Side-chain swaps in a minibinder against a haloacid dehalogenase domain protein

The target is a haloacid dehalogenase domain-containing protein hydrolase from Desulfobacterales, possibly a single domain of it.

Target sequence: MIHINIPGAGEKQIHHLVFDYNGTIAIDGVLIPGVREALQSLAGRVACHVITADTFGFVTQQVSDIDCDVVIISPGDQARQKQQFIAALGADQTLCAGNGVNDVLMLKQAAIGIAVLQEEGLAAGALAAADLVVKDILDVFALLDTRERIMATLRN

Starting binder sequence: SLKILILDDKIILEIDFEEYVEIEYDGKRIYIYIYDENGELLMEIIRKNKKGKKIKIVLKKKQ

Co-folded model of the target and the binder:
């Protein structure tokens, strides 16, 4: 669990990290360099989840050496299914990252939602729904190591 | 509604009365298929089981 105290928004106890795959931790289906090592370093501190609508097998193979869950959602209303997974974990205990229209609901519901603006782009609705935006997925992991940056940005 | 508690040695699933779960193990990975009240697949959760570890899967019906 990772503690994040945000004046005006209260204490966040993060037990779960949820990452969209394509456009967030991967570009063209391949993990972005540095993500594997960052996810491996979080093992035992938090439960990590990769959530995707993509074909089973490819994502699982890409993260096969990482202690994380792969969550495959069904076709149809993917934004709601991602939101449903966040709610099932406990939205108030979850930090998530995403870039797509399908991430809007989970970004809004999570205790901390992070929009990622990278080579595949960021949906305007996802930007609006998130609490923070970063220009590099590796900055999400850096924020978790230097939580004072989250506090300073989100405090009221 | 669905609740999931994931611990190092335990997975607890709390589902509604009409929902159900199928669980498969292939010797390396645990596959959890969660179906809605209409029998349609809602989501699939895939977890790699740690070598030499037993994992307990607990299914609870809500109310």
């Amino acid at each position: 669990m990772i503690h994040i105290n945000i004046p005006g928004a209260g204490e966040k106890q993060i037990h779960h990290l949820v990452f969209d795959y394509n456009g967030t931790i991967a570009i063209d289906g391949v993990l972005i360099p540095g993500v594997r090592e960052a996810l491996q370093s979080l093992a035992g501190r938090v439960a990590c989840h990769v959530i995707t609508a993509d074909t089973f097998g490819f994502v699982t193979q890409q993260v096969s050496d990482i202690d994380c869950d792969v969550v495959i959602i069904s076709p149809g209303d993917q934004a709601r299914q991602k939101q449903q997974f966040i709610a099932a974990l406990g939205a108030d205990q979850t930090l998530c990252a995403g870039n797509g229209v399908n991430d809007v609901l989970m970004l809004k519901q999570a205790a901390i939602g992070i929009a990622v603006l990278q080579e595949e782009g960021l949906a305007a609705g996802a930007l609006a729904a998130a609490d923070l935006v970063v220009k590099d997925i590796l900055d999400v992991f850096a924020l978790l190591d230097t939580r004072e940056r989250i506090m300073a940005t989100l405090r009221n | 509604s669905l609740k999931i508690l994931i611990l190092d040695d335990k997975i607890i699933l709390e589902i509604d009365f009409e929902e159900y779960v199928e669980i498969e193990y292939d010797g390396k990975r645990i596959y959890i298929y969660i179906y809605d009240e209409n029998g349609e697949l809602l989501m699939e959760i895939i977890r790699k089981n740690k070598k030499g570890k037993k994992i307990k899967i607990v299914l609870k019906k809500k109310q």

All structures and binding outcomes here are computational predictions, not experimental measurements.

What happens when the starting binder receives K3Y+M43K+I45E?

Result: The candidate is far inferior by the score, and the model cannot place it reliably. The binder's M43 originally rests on target F85, and its I45 on target D69 and V71. Charging both positions plausibly spoils this packing, especially with a glutamate near acidic D69, though the swaps cannot be judged separately.

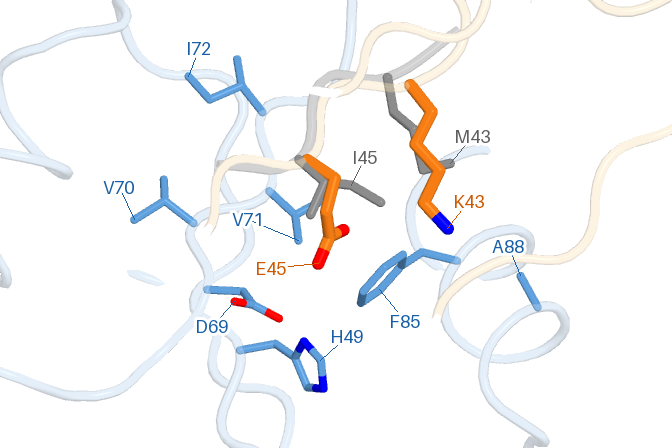
I45E and M43K, overlaid on the earlier pose near target D69, V71 and F85, with old side chains gray, new ones orange and target residues blue. Only one of the repeated predictions is pictured each time, with dashes for its possible hydrogen bonds; the text counts only contacts that most of the models share.

How does the starting binder respond to L41F+L42T+M43G+I46L?

Result: This too is far inferior by the score, with no dependable pose. Glycine removes the side chain that covered target F85 and tends to destabilize strands. Binder I46, which packed against target I72 and made a backbone hydrogen bond with V70, also changes shape. Either could contribute.

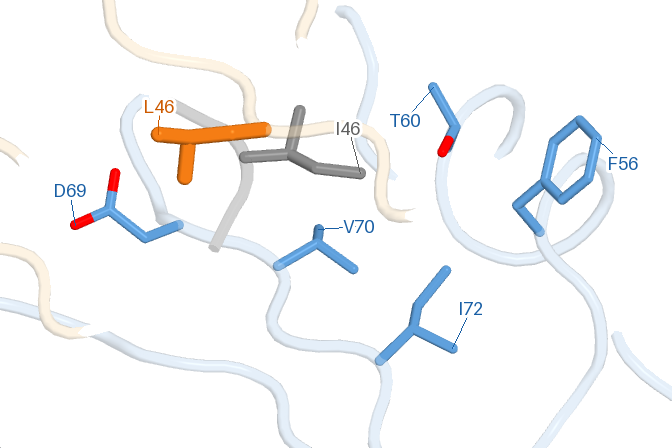
I46L beside target V70 and I72.

What about L41K+L42I+I45V?

Result: By the score, it is inferior to the start. Binder K41 keeps the backbone hydrogen bond to target S74, and I42 remains peripheral. The shorter V45 touches target V71 but no longer D69, while binder I4 loses target L89. Thinner packing may explain the decline.

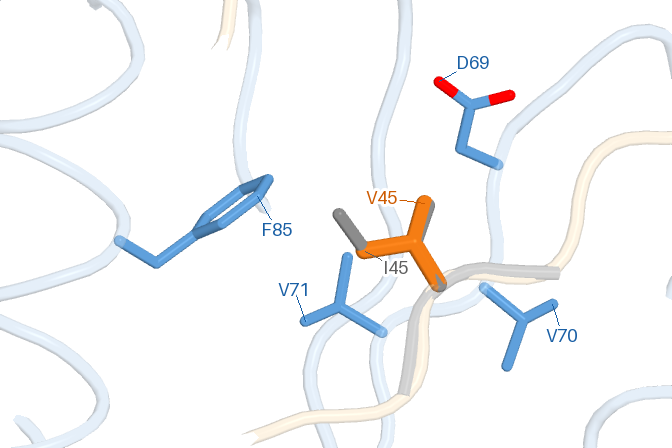
I45V near target D69 and V71.

What does Y33R+L59V do to the starting binder?

Result: The candidate is superior by the score and becomes the best design so far. Neither position holds a steady contact with the target, before or after. Elsewhere, binder L41 loses its hydrogen bond to target S74, and binder E44 its packing on target I72. The contacts do not explain the gain.

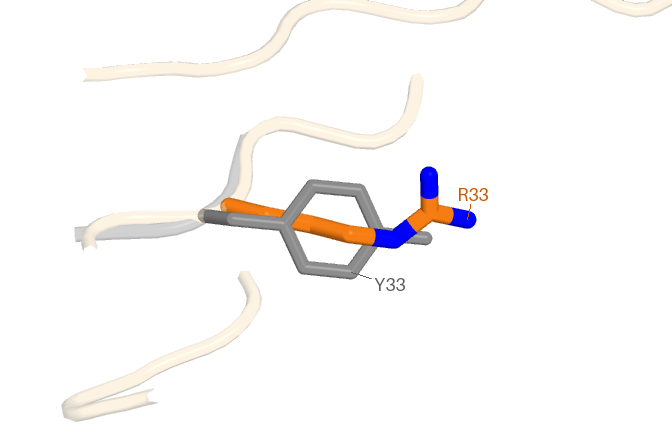
Y33R, with no target residue close enough to draw.

With those swaps carried forward, does D16E matter?

Result: It is inferior by the score and is dropped. This binder loop position has no lasting target contact with either acid. Binder E44 regains target I72 while binder I6 loses target H16, an exchange that offers no clear explanation.

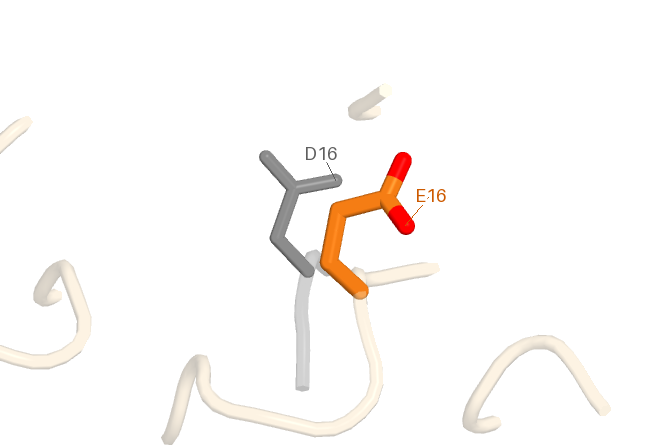
D16E, with no target residue nearby.

How does I23V+R29Y+L41F+L42V compare with the best design so far?

Result: Superior by the score, it takes over as the best design so far. Binder Y29 packs against target T60, as the arginine did, and F41 settles on target S74, which the leucine only grazed. V23 stays off the interface and V42 at its edge. Binder I6, M43 and E44 gain packing on target H49, Q84 and I72, respectively. Broader packing may help, but no single swap can claim the credit. L41F also appears in an earlier, far inferior combination, so a group's outcome says little about each member.

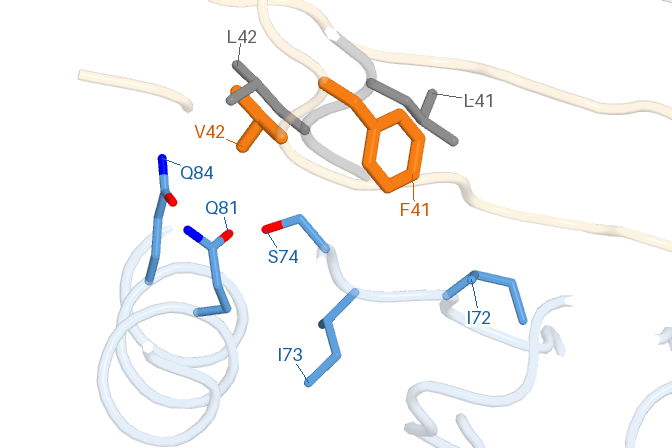
L42V and L41F near target I73, S74, Q81 and Q84.

On this new background, what comes of I6M?

Result: The two designs are about level by the score, and isoleucine stays. The longer, flexible methionine reaches target H16 as well as H49, but the extra contact brings no evident benefit.

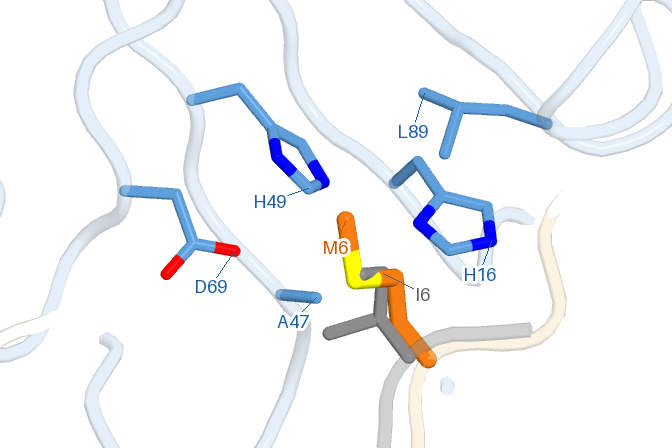
I6M near target H16 and H49.

Where does Y29S+I46W+K48Q leave the design?

Result: The score ranks it inferior. Binder S29 gives up the tyrosine's contact with target T60. Bulky W46 keeps the backbone bond to target V70 but packs on F56, T60 and V70 instead of I72, and binder E44 loses its packing on I72 too. Q48 preserves the hydrogen bond to the target's S64 backbone, and binder M43 gains target I73. The new contacts may be poor compensation for those lost at I72.

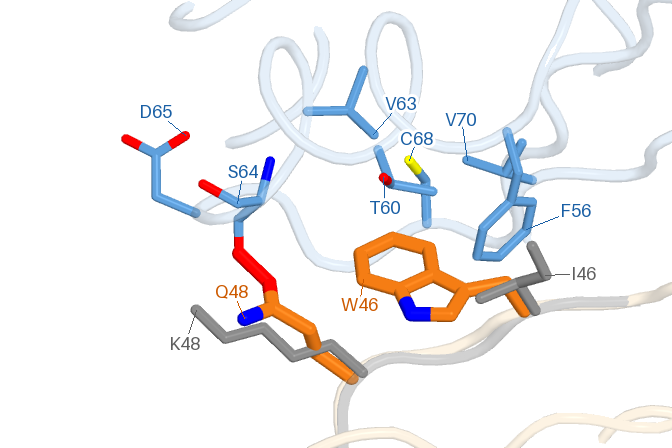
I46W and K48Q near target F56, T60, S64 and V70.

What is the effect of K3L+I6N+E44M+I46V?

Result: This candidate is inferior by the score. The pose shifts: binder M44 and V46 keep their backbone bonds but pack on target F56 instead of I72, while L3 and N6 have no steady contact. Binder L2 loses target A88, and binder I4 loses both its packing on target F85 and its backbone bond to A88. New contacts, including binder F17 on target A88 and binder Y31 on target F56, apparently do not make up for this.

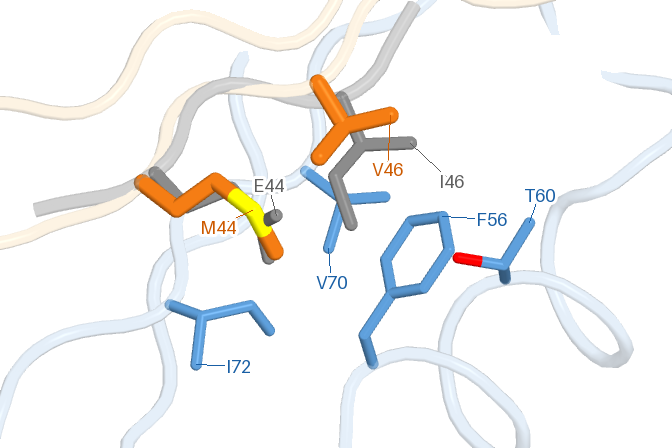
I46V and E44M near target F56, V70 and I72.

How does F41R+M43T fare?

Result: It proves inferior by the score. Binder R41 replaces the ring's packing on target S74 with a backbone hydrogen bond. Short, polar T43 only brushes target V71 and I72, whereas methionine reached Q84 and F85. Losing that nonpolar cover is a plausible cause, although the two swaps are not separated.

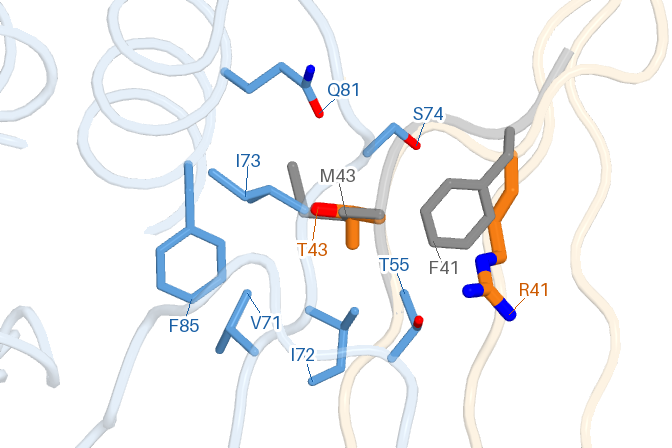
M43T and F41R near target V71, I72, S74 and F85.

What follows from I30T alone?

Result: The candidate is superior by the score, and T30 joins the best design so far. Neither side chain steadily touches the target. Binder I6 gains target A47 while binder F41 loses target S74. The swap may act indirectly through the binder's own sheet, but the contacts leave the reason open.

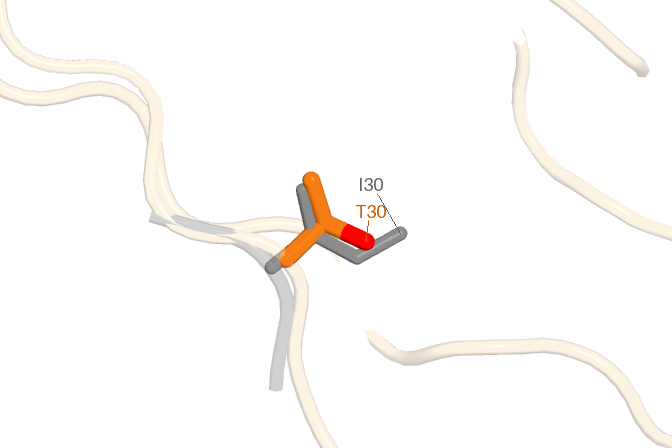
I30T, with no target residue within drawing distance.

With T30 in place, what does I6H change?

Result: By the score it is roughly equal, and it is not kept. Binder I6 packs on target H16, A47 and H49, whereas the more polar histidine holds none of them steadily. This suggests that those contacts contribute little.

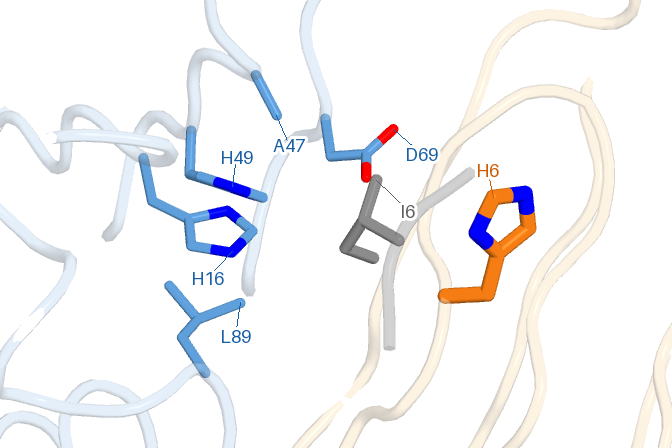
I6H near target H16, A47 and H49.

What about I4L+E18D+V42I?

Result: The score shows essentially no change, so the best design so far stands. Binder L4 reproduces isoleucine's packing on target F85, A88 and L89 and its backbone bond to A88. D18 stays off the interface and I42 remains marginal. Binder F41 recovers target S74 as binder I6 loses target A47.

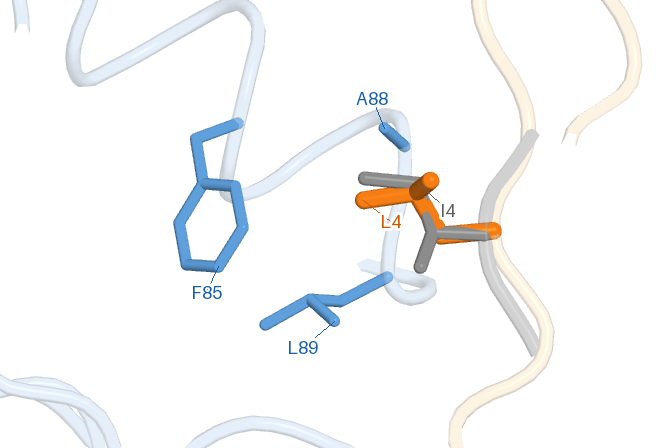
I4L beside target F85, A88 and L89.

How does the design take L2V+K28R+E44R?

Result: It comes out far inferior by the score. The smaller binder V2 only skims target A88, and R28 loses the lysine's faint touch on target S64. R44 keeps the backbone bond to target I72 but no longer packs against it. Binder I6 and F41 lose target H49 and I73, respectively, although contacts form with target S74 and V71. Lost packing or added positive charge could matter, but the size of the drop is not clearly explained.

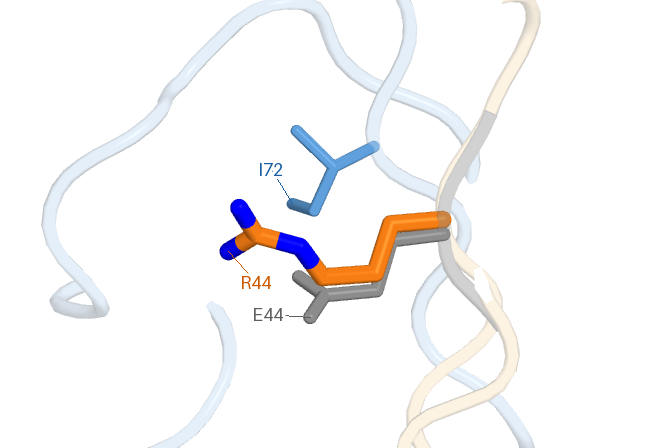
E44R beside target I72.

And how does I4L+E19D+I57V compare?

Result: It is superior by the score, and all three swaps enter the best design so far. Binder L4 again keeps the contacts with target F85, A88 and L89, while D19 and V57, like the residues they replace, make no steady contact. Binder I6 loses target A47. Nothing here accounts for the gain.

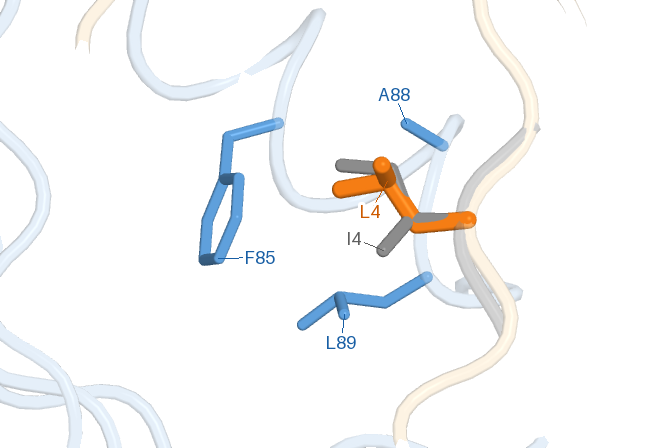
I4L next to target F85, A88 and L89.

From there, what does I6V do?

Result: It is about even by the score and is not adopted. The shorter binder V6 retains target H16 and H49 but falls short of L89, another sign that this position is tolerant.

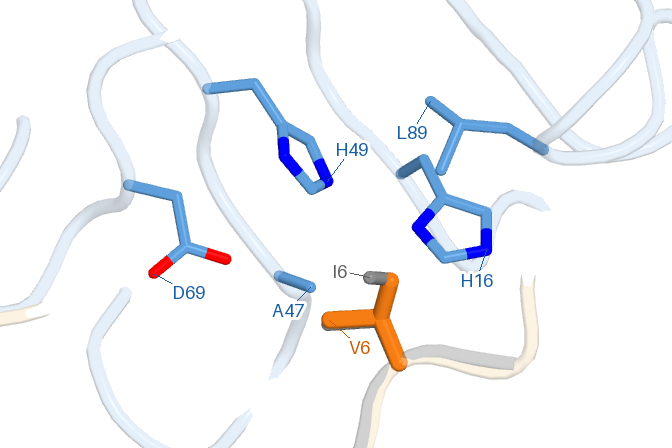
I6V near target H16, H49 and L89.

What if L4I restores the original residue at position 4?

Result: The score is much the same, and leucine stays. Both isomers pack on target F85, A88 and L89 and keep the backbone bond to A88. The earlier gain therefore probably comes from E19D, I57V or both.

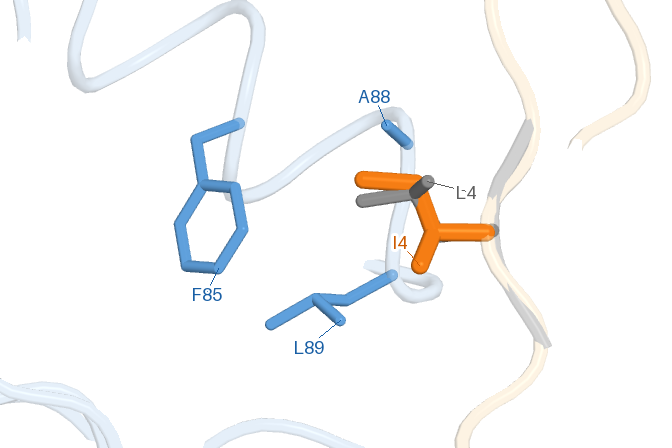
L4I beside target F85, A88 and L89.

The best design overall carries I4L+E19D+I23V+R29Y+I30T+Y33R+L41F+L42V+I57V+L59V. It is far superior to the start by the score, and its interface is predicted with confidence.

Final binder sequence: SLKLLILDDKIILEIDFEDYVEVEYDGKYTYIRIYDENGEFVMEIIRKNKKGKKIKVVVKKKQ

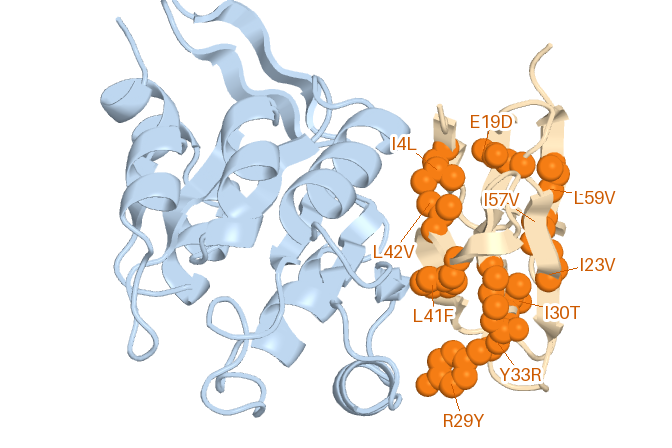
The final complex, with the target pale blue, the binder pale orange and side chains that differ from the start as orange spheres.

What, then, does this target want from a binder? The predictions favor a strand that pairs with its own, joining the backbones of binder E44 and I46 to target I72 and V70. Side-chain packing on I72 seems worth keeping, since candidates replacing either binder residue are all inferior, even when the backbone bonds survive. Nonpolar side chains complete this strand: binder F41 on target I72, I73 and S74, binder M43 on target Q84 and F85, and binder I45 against target D69. These preferences are inferred from combined swaps.

The predictions also favor covering the target's helical patch at F85, A88 and L89 with leucine or isoleucine at binder position 4, with binder L2 alongside on A88. Binder Y29 rests on target T60. Binder R47 and K50 form salt bridges with target D69 and D67, and binder K48 hydrogen-bonds to the target's S64 backbone, although none of these is tested alone. Position 6 accepts isoleucine, methionine, valine or histidine about equally.

The combinations to avoid, on this computed evidence, shrink or add charge at binder positions 43 and 45, trade packing on target I72 for F56, or loosen the hold on target A88. Positions away from the interface also deserve attention, because several predicted gains arise there without an explanation in the contacts.